Q: What chemical problem does this site on small ribosomal subunit protein bS6, from unclassified Nitrospinota, pose for a nanobody?

A: The site is mostly a sheet of strands, where greasy and aromatic side chains lie among charges of both signs. A binder must cover the former without stranding the latter. Structures and outcomes here are computed, not measured, with each edit judged by a model's rating of the interface.

Q: The target sequence is: MRPYESIFVLKPDLDEKKVDGQIEKVKEFIEKNGGKVITLEKWGKKKLAYIVKKNRFGIYVFIHFESEPALISNLQRNYKLNEDIIRYMTVLYKESAKKAAPEERASSGLQNAEGVTEAEDDMIEGAL

The starting nanobody is: QVQLVESGGGLVQPGGRLRLSCAASGFNIHRSLIQWYRQSPGTERELVAAIAWSVGMPDYGDSVKGRFTISRDNAKTTVYLEMNSLKPEDTATYYCSASTAEGTYWGRGTQVTVSS

Structure prediction before any mutation:
Amino acid sequence: MRPYESIFVLKPDLDEKKVDGQIEKVKEFIEKNGGKVITLEKWGKKKLAYIVKKNRFGIYVFIHFESEPALISNLQRNYKLNEDIIRYMTVLYKESAKKAAPEERASSGLQNAEGVTEAEDDMIEGAL
Amino acid sequence: QVQLVESGGGLVQPGGRLRLSCAASGFNIHRSLIQWYRQSPGTERELVAAIAWSVGMPDYGDSVKGRFTISRDNAKTTVYLEMNSLKPEDTATYYCSASTAEGTYWGRGTQVTVSS
């Protein structure tokens, strides 16, 4: 089991019930495939830097979970095939990120060297 | 207390480059969407670039794609906007913004002027 973080972006015109339904579908997919959801946060509707699949806004959902690496390819495919998900990305979680504290120097060795993502597929689906 | 402090603005000739920095503190930057907006006098703010910190997912407006690069420095809790091939149309005040589950926060801005 390895820790992952994922963001998926939903169409802005979904009502609250549909948003919650989509979130539940993602949670169930992860859990039924041997993963464990640690944290899920709704960040709400945000403006997009460009029009993505005819949308100028998207509803951002953050999820932190643990799973076997093999789940990640299937999750990314599940996202790609979902008409209500307009953007997504999943990466290996690393404890190298600092909290937003000014002038605080992180340990420079291991954290910086391991900042590279382990994405298997094109991680910029729906990007420019 | 949440703080976003922009720096790196200035006067540059067309075709030049600048690197903007946004130093963040007082919130969990790992759980945030960081955005760069710009605004010229008499206009609405324009979203030019964004990055979801945790996954490093970048996003660019059409007017800056291929010329601007957004990135993050995990060690310094800082987001950068590398601006290349600058044009007079890029003249604006550039603002850093952070969106979290708790709300949206704004920096004070840094001026970029591109003039021949």

Numbering runs sequentially along each chain, not by an antibody scheme. What does arginine in place of Ser54, in the binder's CDR2, do?

A: The serine grazes the target's Glu5, Ile7, Phe62 and Val91. The candidate scores level with the parent sequence, which stays. Arginine forms a salt bridge with Glu5, lies against Tyr93 and hydrogen-bonds to the Lys94 backbone. But the binder's His30 loses Glu5 and Tyr93, so gains and losses probably cancel.

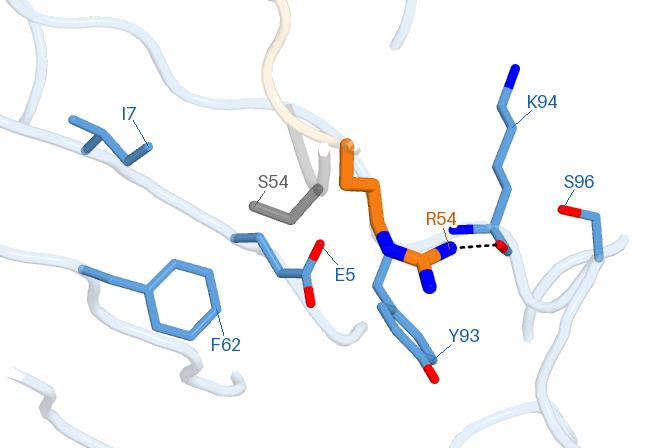
Arginine in place of Ser54 near Glu5, Tyr93 and Lys94, with the old side chain gray, the new one orange and target residues blue. Only one of the repeated predictions is pictured each time, with dashes for its possible hydrogen bonds; the discussion ignores those that don't recur across predictions.

Q: And isoleucine in place of Pro58, also in CDR2?

A: The proline only brushes the target's Arg87. This candidate scores far above the parent sequence and replaces it. Isoleucine makes no closer contact, but the binder shifts: its Val55 gains the target's Glu5 and its Met57 gains Ile7, while His30 loses some contact with Glu5. Removing proline's backbone constraint may let the loop settle better.

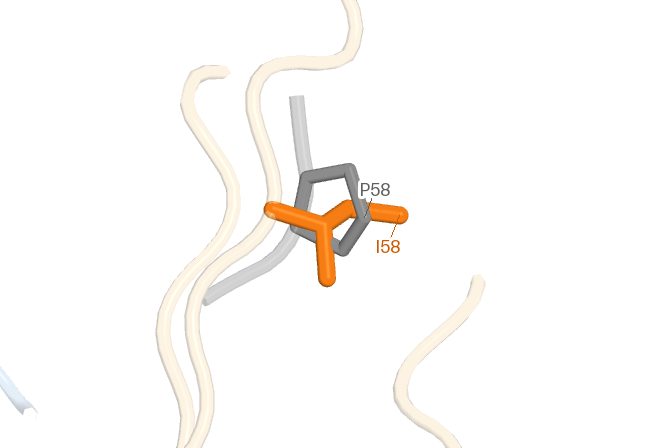
Isoleucine in place of Pro58, the old binder overlaid on the new pose, with no target residue close enough to draw.

Q: What about glycine in place of Arg31, in CDR1?

A: The arginine rests against the target's Thr39, Glu41 and Phe62, forming a salt bridge with Glu41. The edit is expected to hurt and is dropped. The binder docks differently, with glycine faintly touching Met89, Thr90 and Val91. The long, positive side chain seems to help fix the orientation.

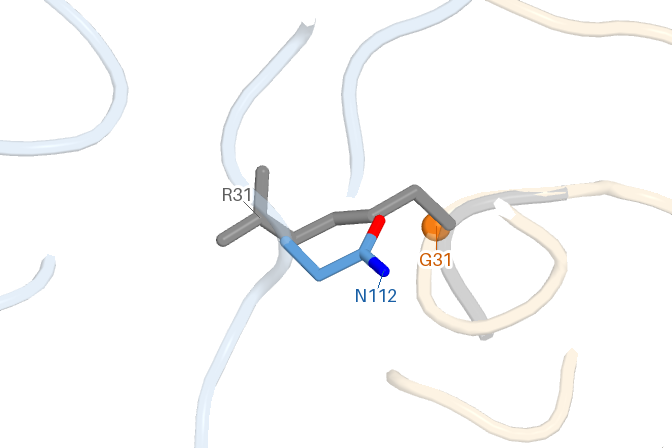
Glycine in place of Arg31, the old binder overlaid on the new pose, with the target's Asn112.

Q: How does aspartate in place of Ser32, next door, fare?

A: The serine skims the target's Trp43. The candidate is far inferior by the score and is set aside. Aspartate also skims Trp43, but the binder's Leu33 loses that ring, Ala101 loses the target's Glu41, and Thr104 loses its hydrogen bond to Lys46. A negative charge here may unsettle both CDR1 and CDR3.

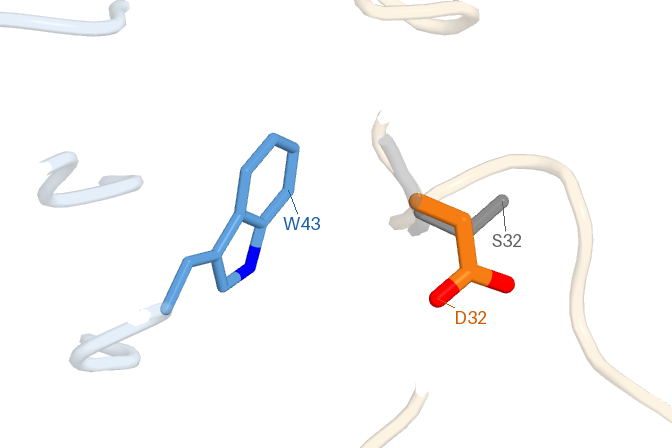
Aspartate in place of Ser32, beside the target's Trp43.

Q: Take lysine in place of Arg31 together with alanine in place of Thr100, in CDR3.

A: The arginine holds the target's Thr39, Glu41 and Phe62, while the threonine just reaches Trp43. The pair scores far below the parent sequence and is discarded. No reliable docking is predicted, leaving no contacts to interpret. Lysine keeps the charge but lacks arginine's flat, hydrogen-bonding tip, though neither edit can be blamed alone.

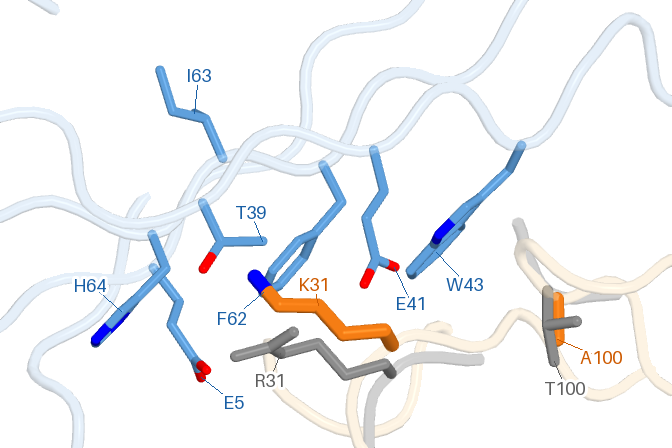
Lysine in place of Arg31 and alanine in place of Thr100, overlaid on the parent's pose near Glu41, Trp43 and Phe62.

Q: What happens with leucine in place of Arg31?

A: This again replaces the partner of the target's Glu41. It is expected to hurt greatly and is not kept. The binder takes another orientation, with leucine grazing Met89 and Val91. Greasy bulk apparently cannot substitute for arginine's reach and charge.

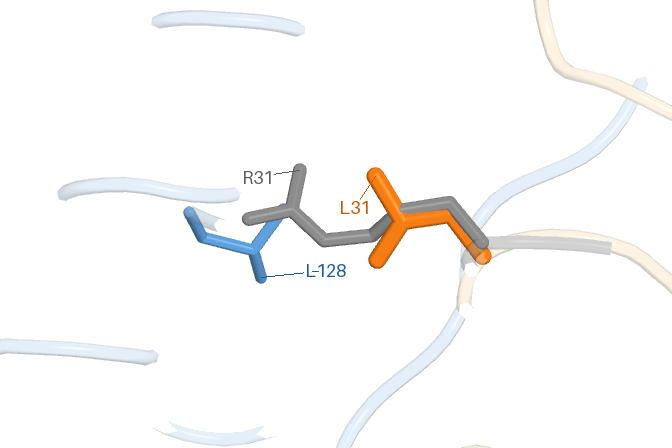
Leucine in place of Arg31, the old binder overlaid on the new pose, with the target's Leu128.

Q: And isoleucine in place of Val55, in CDR2?

A: The valine nestles among the target's Glu5, Ser6, Ile7, Met89 and Val91. The candidate scores far below the parent sequence, which stands. Isoleucine keeps all these neighbors except Ser6 as the binder shifts. The fit may be too snug for an extra carbon, though the contacts hardly explain so large a drop.

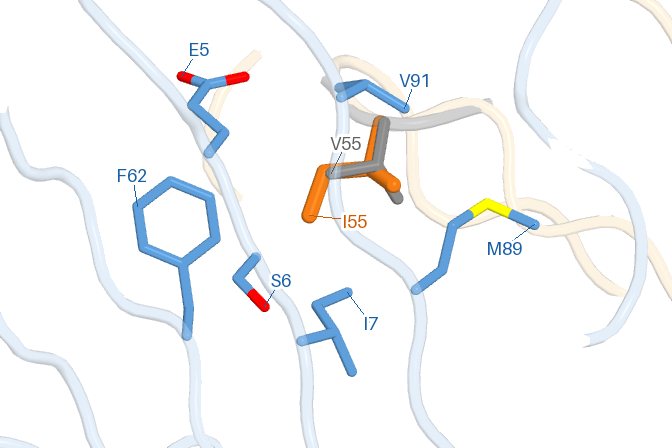
Isoleucine in place of Val55, the old binder overlaid on the new pose, among Glu5, Ser6, Ile7, Met89 and Val91.

Q: What of glutamate in place of Ser32?

A: The serine has only its light touch on the target's Trp43. The candidate is inferior by the score and is dropped. Glutamate stays at the ring's fringe, while the binder's Ala101 and Thr104 again lose Glu41 and Lys46. Both acids disturb the same contacts, suggesting that negative charge or added size fits poorly here.

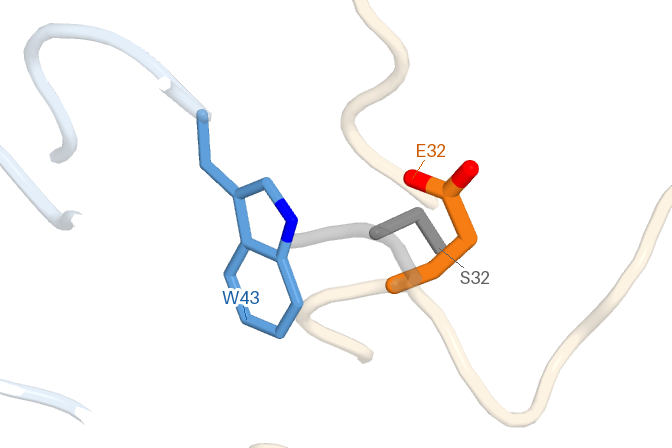
Glutamate in place of Ser32, beside the target's Trp43.

Q: How about aspartate in place of Ala101, in CDR3?

A: The alanine sits against the target's Glu41. This edit is expected to hurt badly and is left out. Aspartate stays against Glu41, bringing two negative charges together, and their repulsion is the likely cause.

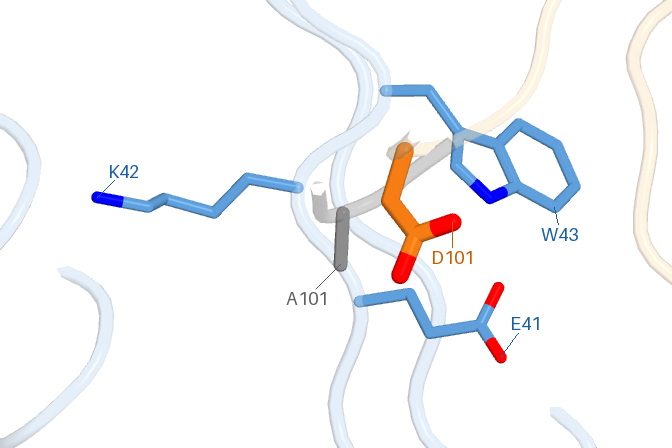
Aspartate in place of Ala101, near the target's Glu41, Lys42 and Trp43.

Q: What does threonine in place of Arg31 do?

A: It replaces the side chain spanning the target's Thr39, Glu41 and Phe62. The candidate scores below the parent sequence and goes no further. The binder reorients, leaving threonine loosely beside Met89 and Val91. Like glycine and leucine, it cannot form the salt bridge that seems to anchor CDR1.

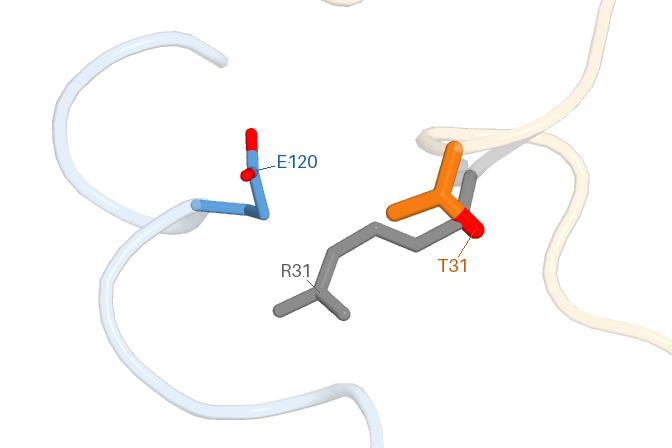
Threonine in place of Arg31, the old binder overlaid on the new pose, with the target's Glu120.

Q: And aspartate in place of Thr104, in CDR3?

A: The threonine hydrogen-bonds to the target's Lys46. The candidate is superior by the score and becomes the parent sequence. Aspartate turns that contact into a salt bridge. This acid probably helps because it meets an opposite charge, unlike those at positions 32 and 101.

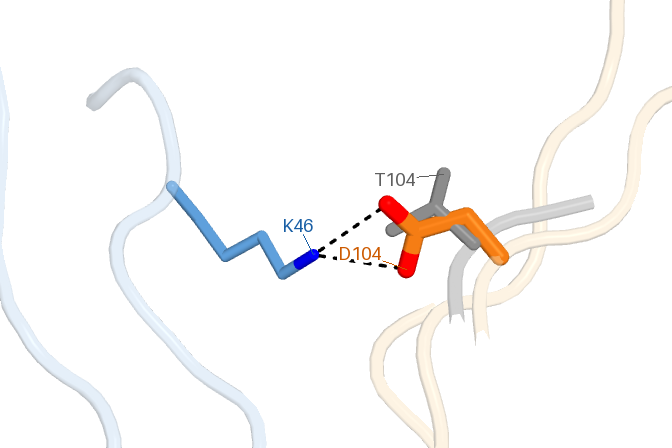
Aspartate in place of Thr104, beside the target's Lys46.

Q: What comes of asparagine in place of Val55?

A: The valine now contacts the target's Glu5, Ile7, Met89 and Val91. The candidate scores far below the parent sequence and is abandoned. Asparagine loses Glu5 but keeps the others and hydrogen-bonds to the Met89 backbone. That probably fails to repay burying an amide among greasy groups. Given isoleucine's result, both size and polarity seem to matter.

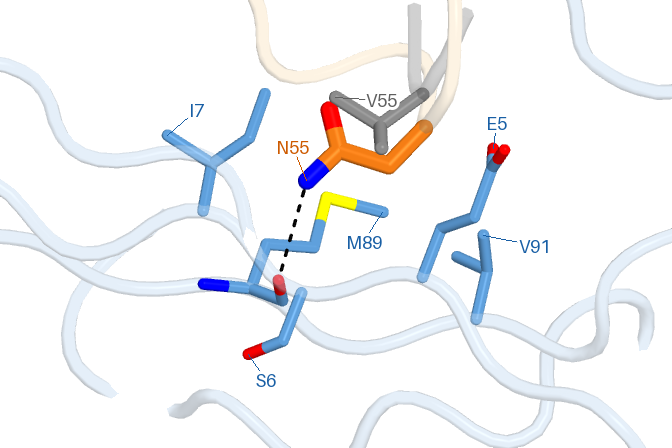
Asparagine in place of Val55, among the target's Glu5, Ile7, Met89 and Val91.

Q: Take valine in place of Ala52 with glycine in place of Ser54, both in CDR2.

A: The alanine scarcely reaches the target's Ile7 and Trp43, and the serine grazes Glu5, Phe62 and Val91. The pair is expected to help and joins the parent sequence. Valine presses against Ile7, Trp43 and Tyr60, although the binder's Met57 loses Tyr60. Glycine stays lightly beside Glu5 and Val91. Valine may fill a greasy gap and glycine may ease the loop, but their effects cannot be separated.

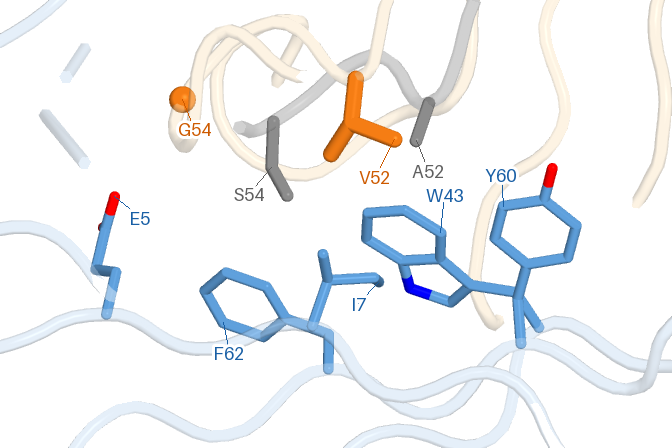
Valine in place of Ala52 and glycine in place of Ser54, near Glu5, Ile7, Trp43 and Tyr60.

Q: What about tyrosine in place of Asp59, in CDR2?

A: The aspartate lies against the target's Tyr50 and forms a salt bridge with Arg87. By the score the candidate is far inferior, so aspartate stays. The prediction finds no dependable placement. Losing the charge pair, adding a bulky ring, or both could be responsible.

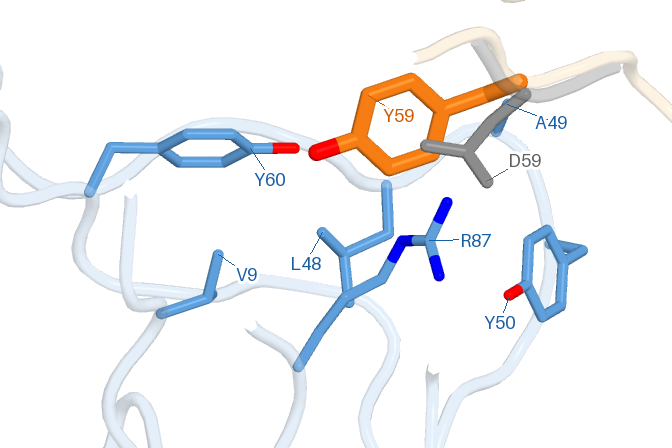
Tyrosine in place of Asp59, overlaid on the parent's pose near Ala49, Tyr50 and Arg87.

Q: And tyrosine in place of His30 with threonine in place of Arg31, in CDR1?

A: The histidine hydrogen-bonds to the target's Glu5 and touches Tyr93. The arginine keeps its earlier partners and now also hydrogen-bonds to His64. The candidate scores below the parent sequence and is dropped. Tyrosine and the binder's Asn74 meet the target's Lys98, while threonine retains only Phe62. Threonine alone is already expected to hurt, so tyrosine's share is unclear.

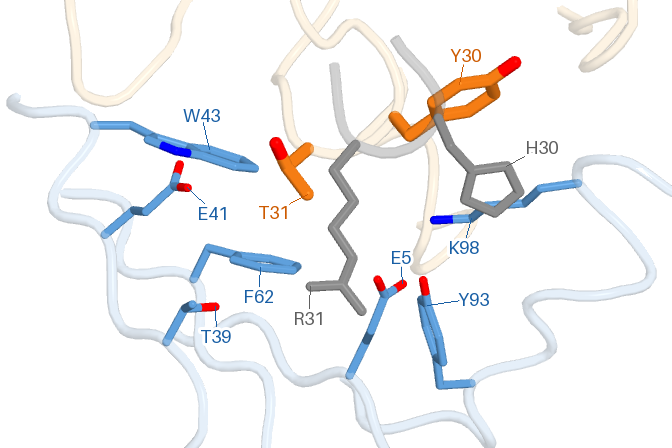
Tyrosine in place of His30 and threonine in place of Arg31, near Glu5, Glu41, Phe62, Tyr93 and Lys98.

Q: Which design comes out best overall?

A: The one carrying Val52, Gly54, Ile58 and Asp104. It scores far above the start, and its interface is predicted with confidence.

Its sequence is: QVQLVESGGGLVQPGGRLRLSCAASGFNIHRSLIQWYRQSPGTERELVAAIVWGVGMIDYGDSVKGRFTISRDNAKTTVYLEMNSLKPEDTATYYCSASTAEGDYWGRGTQVTVSS

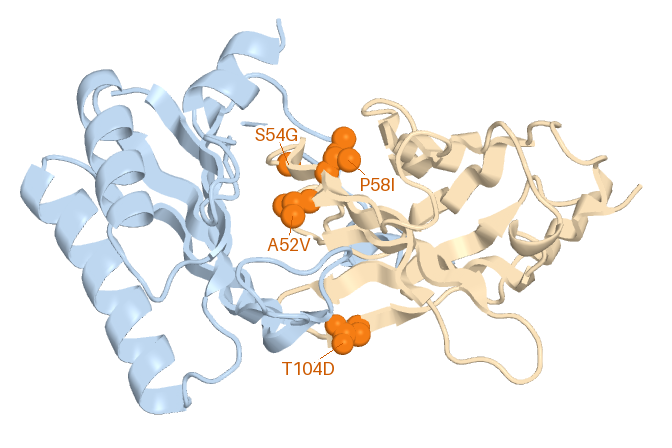
The whole final complex, target pale blue and binder pale orange, with side chains that differ from the start as orange spheres.

Q: What does this target want from a binder?

A: The predictions favor matched charges around a closely fitted greasy center. The binder's Arg31 pairs with the target's Glu41, Asp59 with Arg87, and Asp104 with Lys46. Between them, the binder's Val52, Val55, Met57 and Leu33 cover the target's Ile7, Trp43, Tyr60, Met89 and Val91. The binder's Gln35 and Leu47 also hold the stretch around the target's Lys47, though neither is varied.

Isoleucine is favored over proline at binder position 58, and valine at 52 together with glycine at 54. The predictions argue against replacing Arg31, putting acids at 32 or 101, making 55 larger or polar, and trading Asp59 for tyrosine.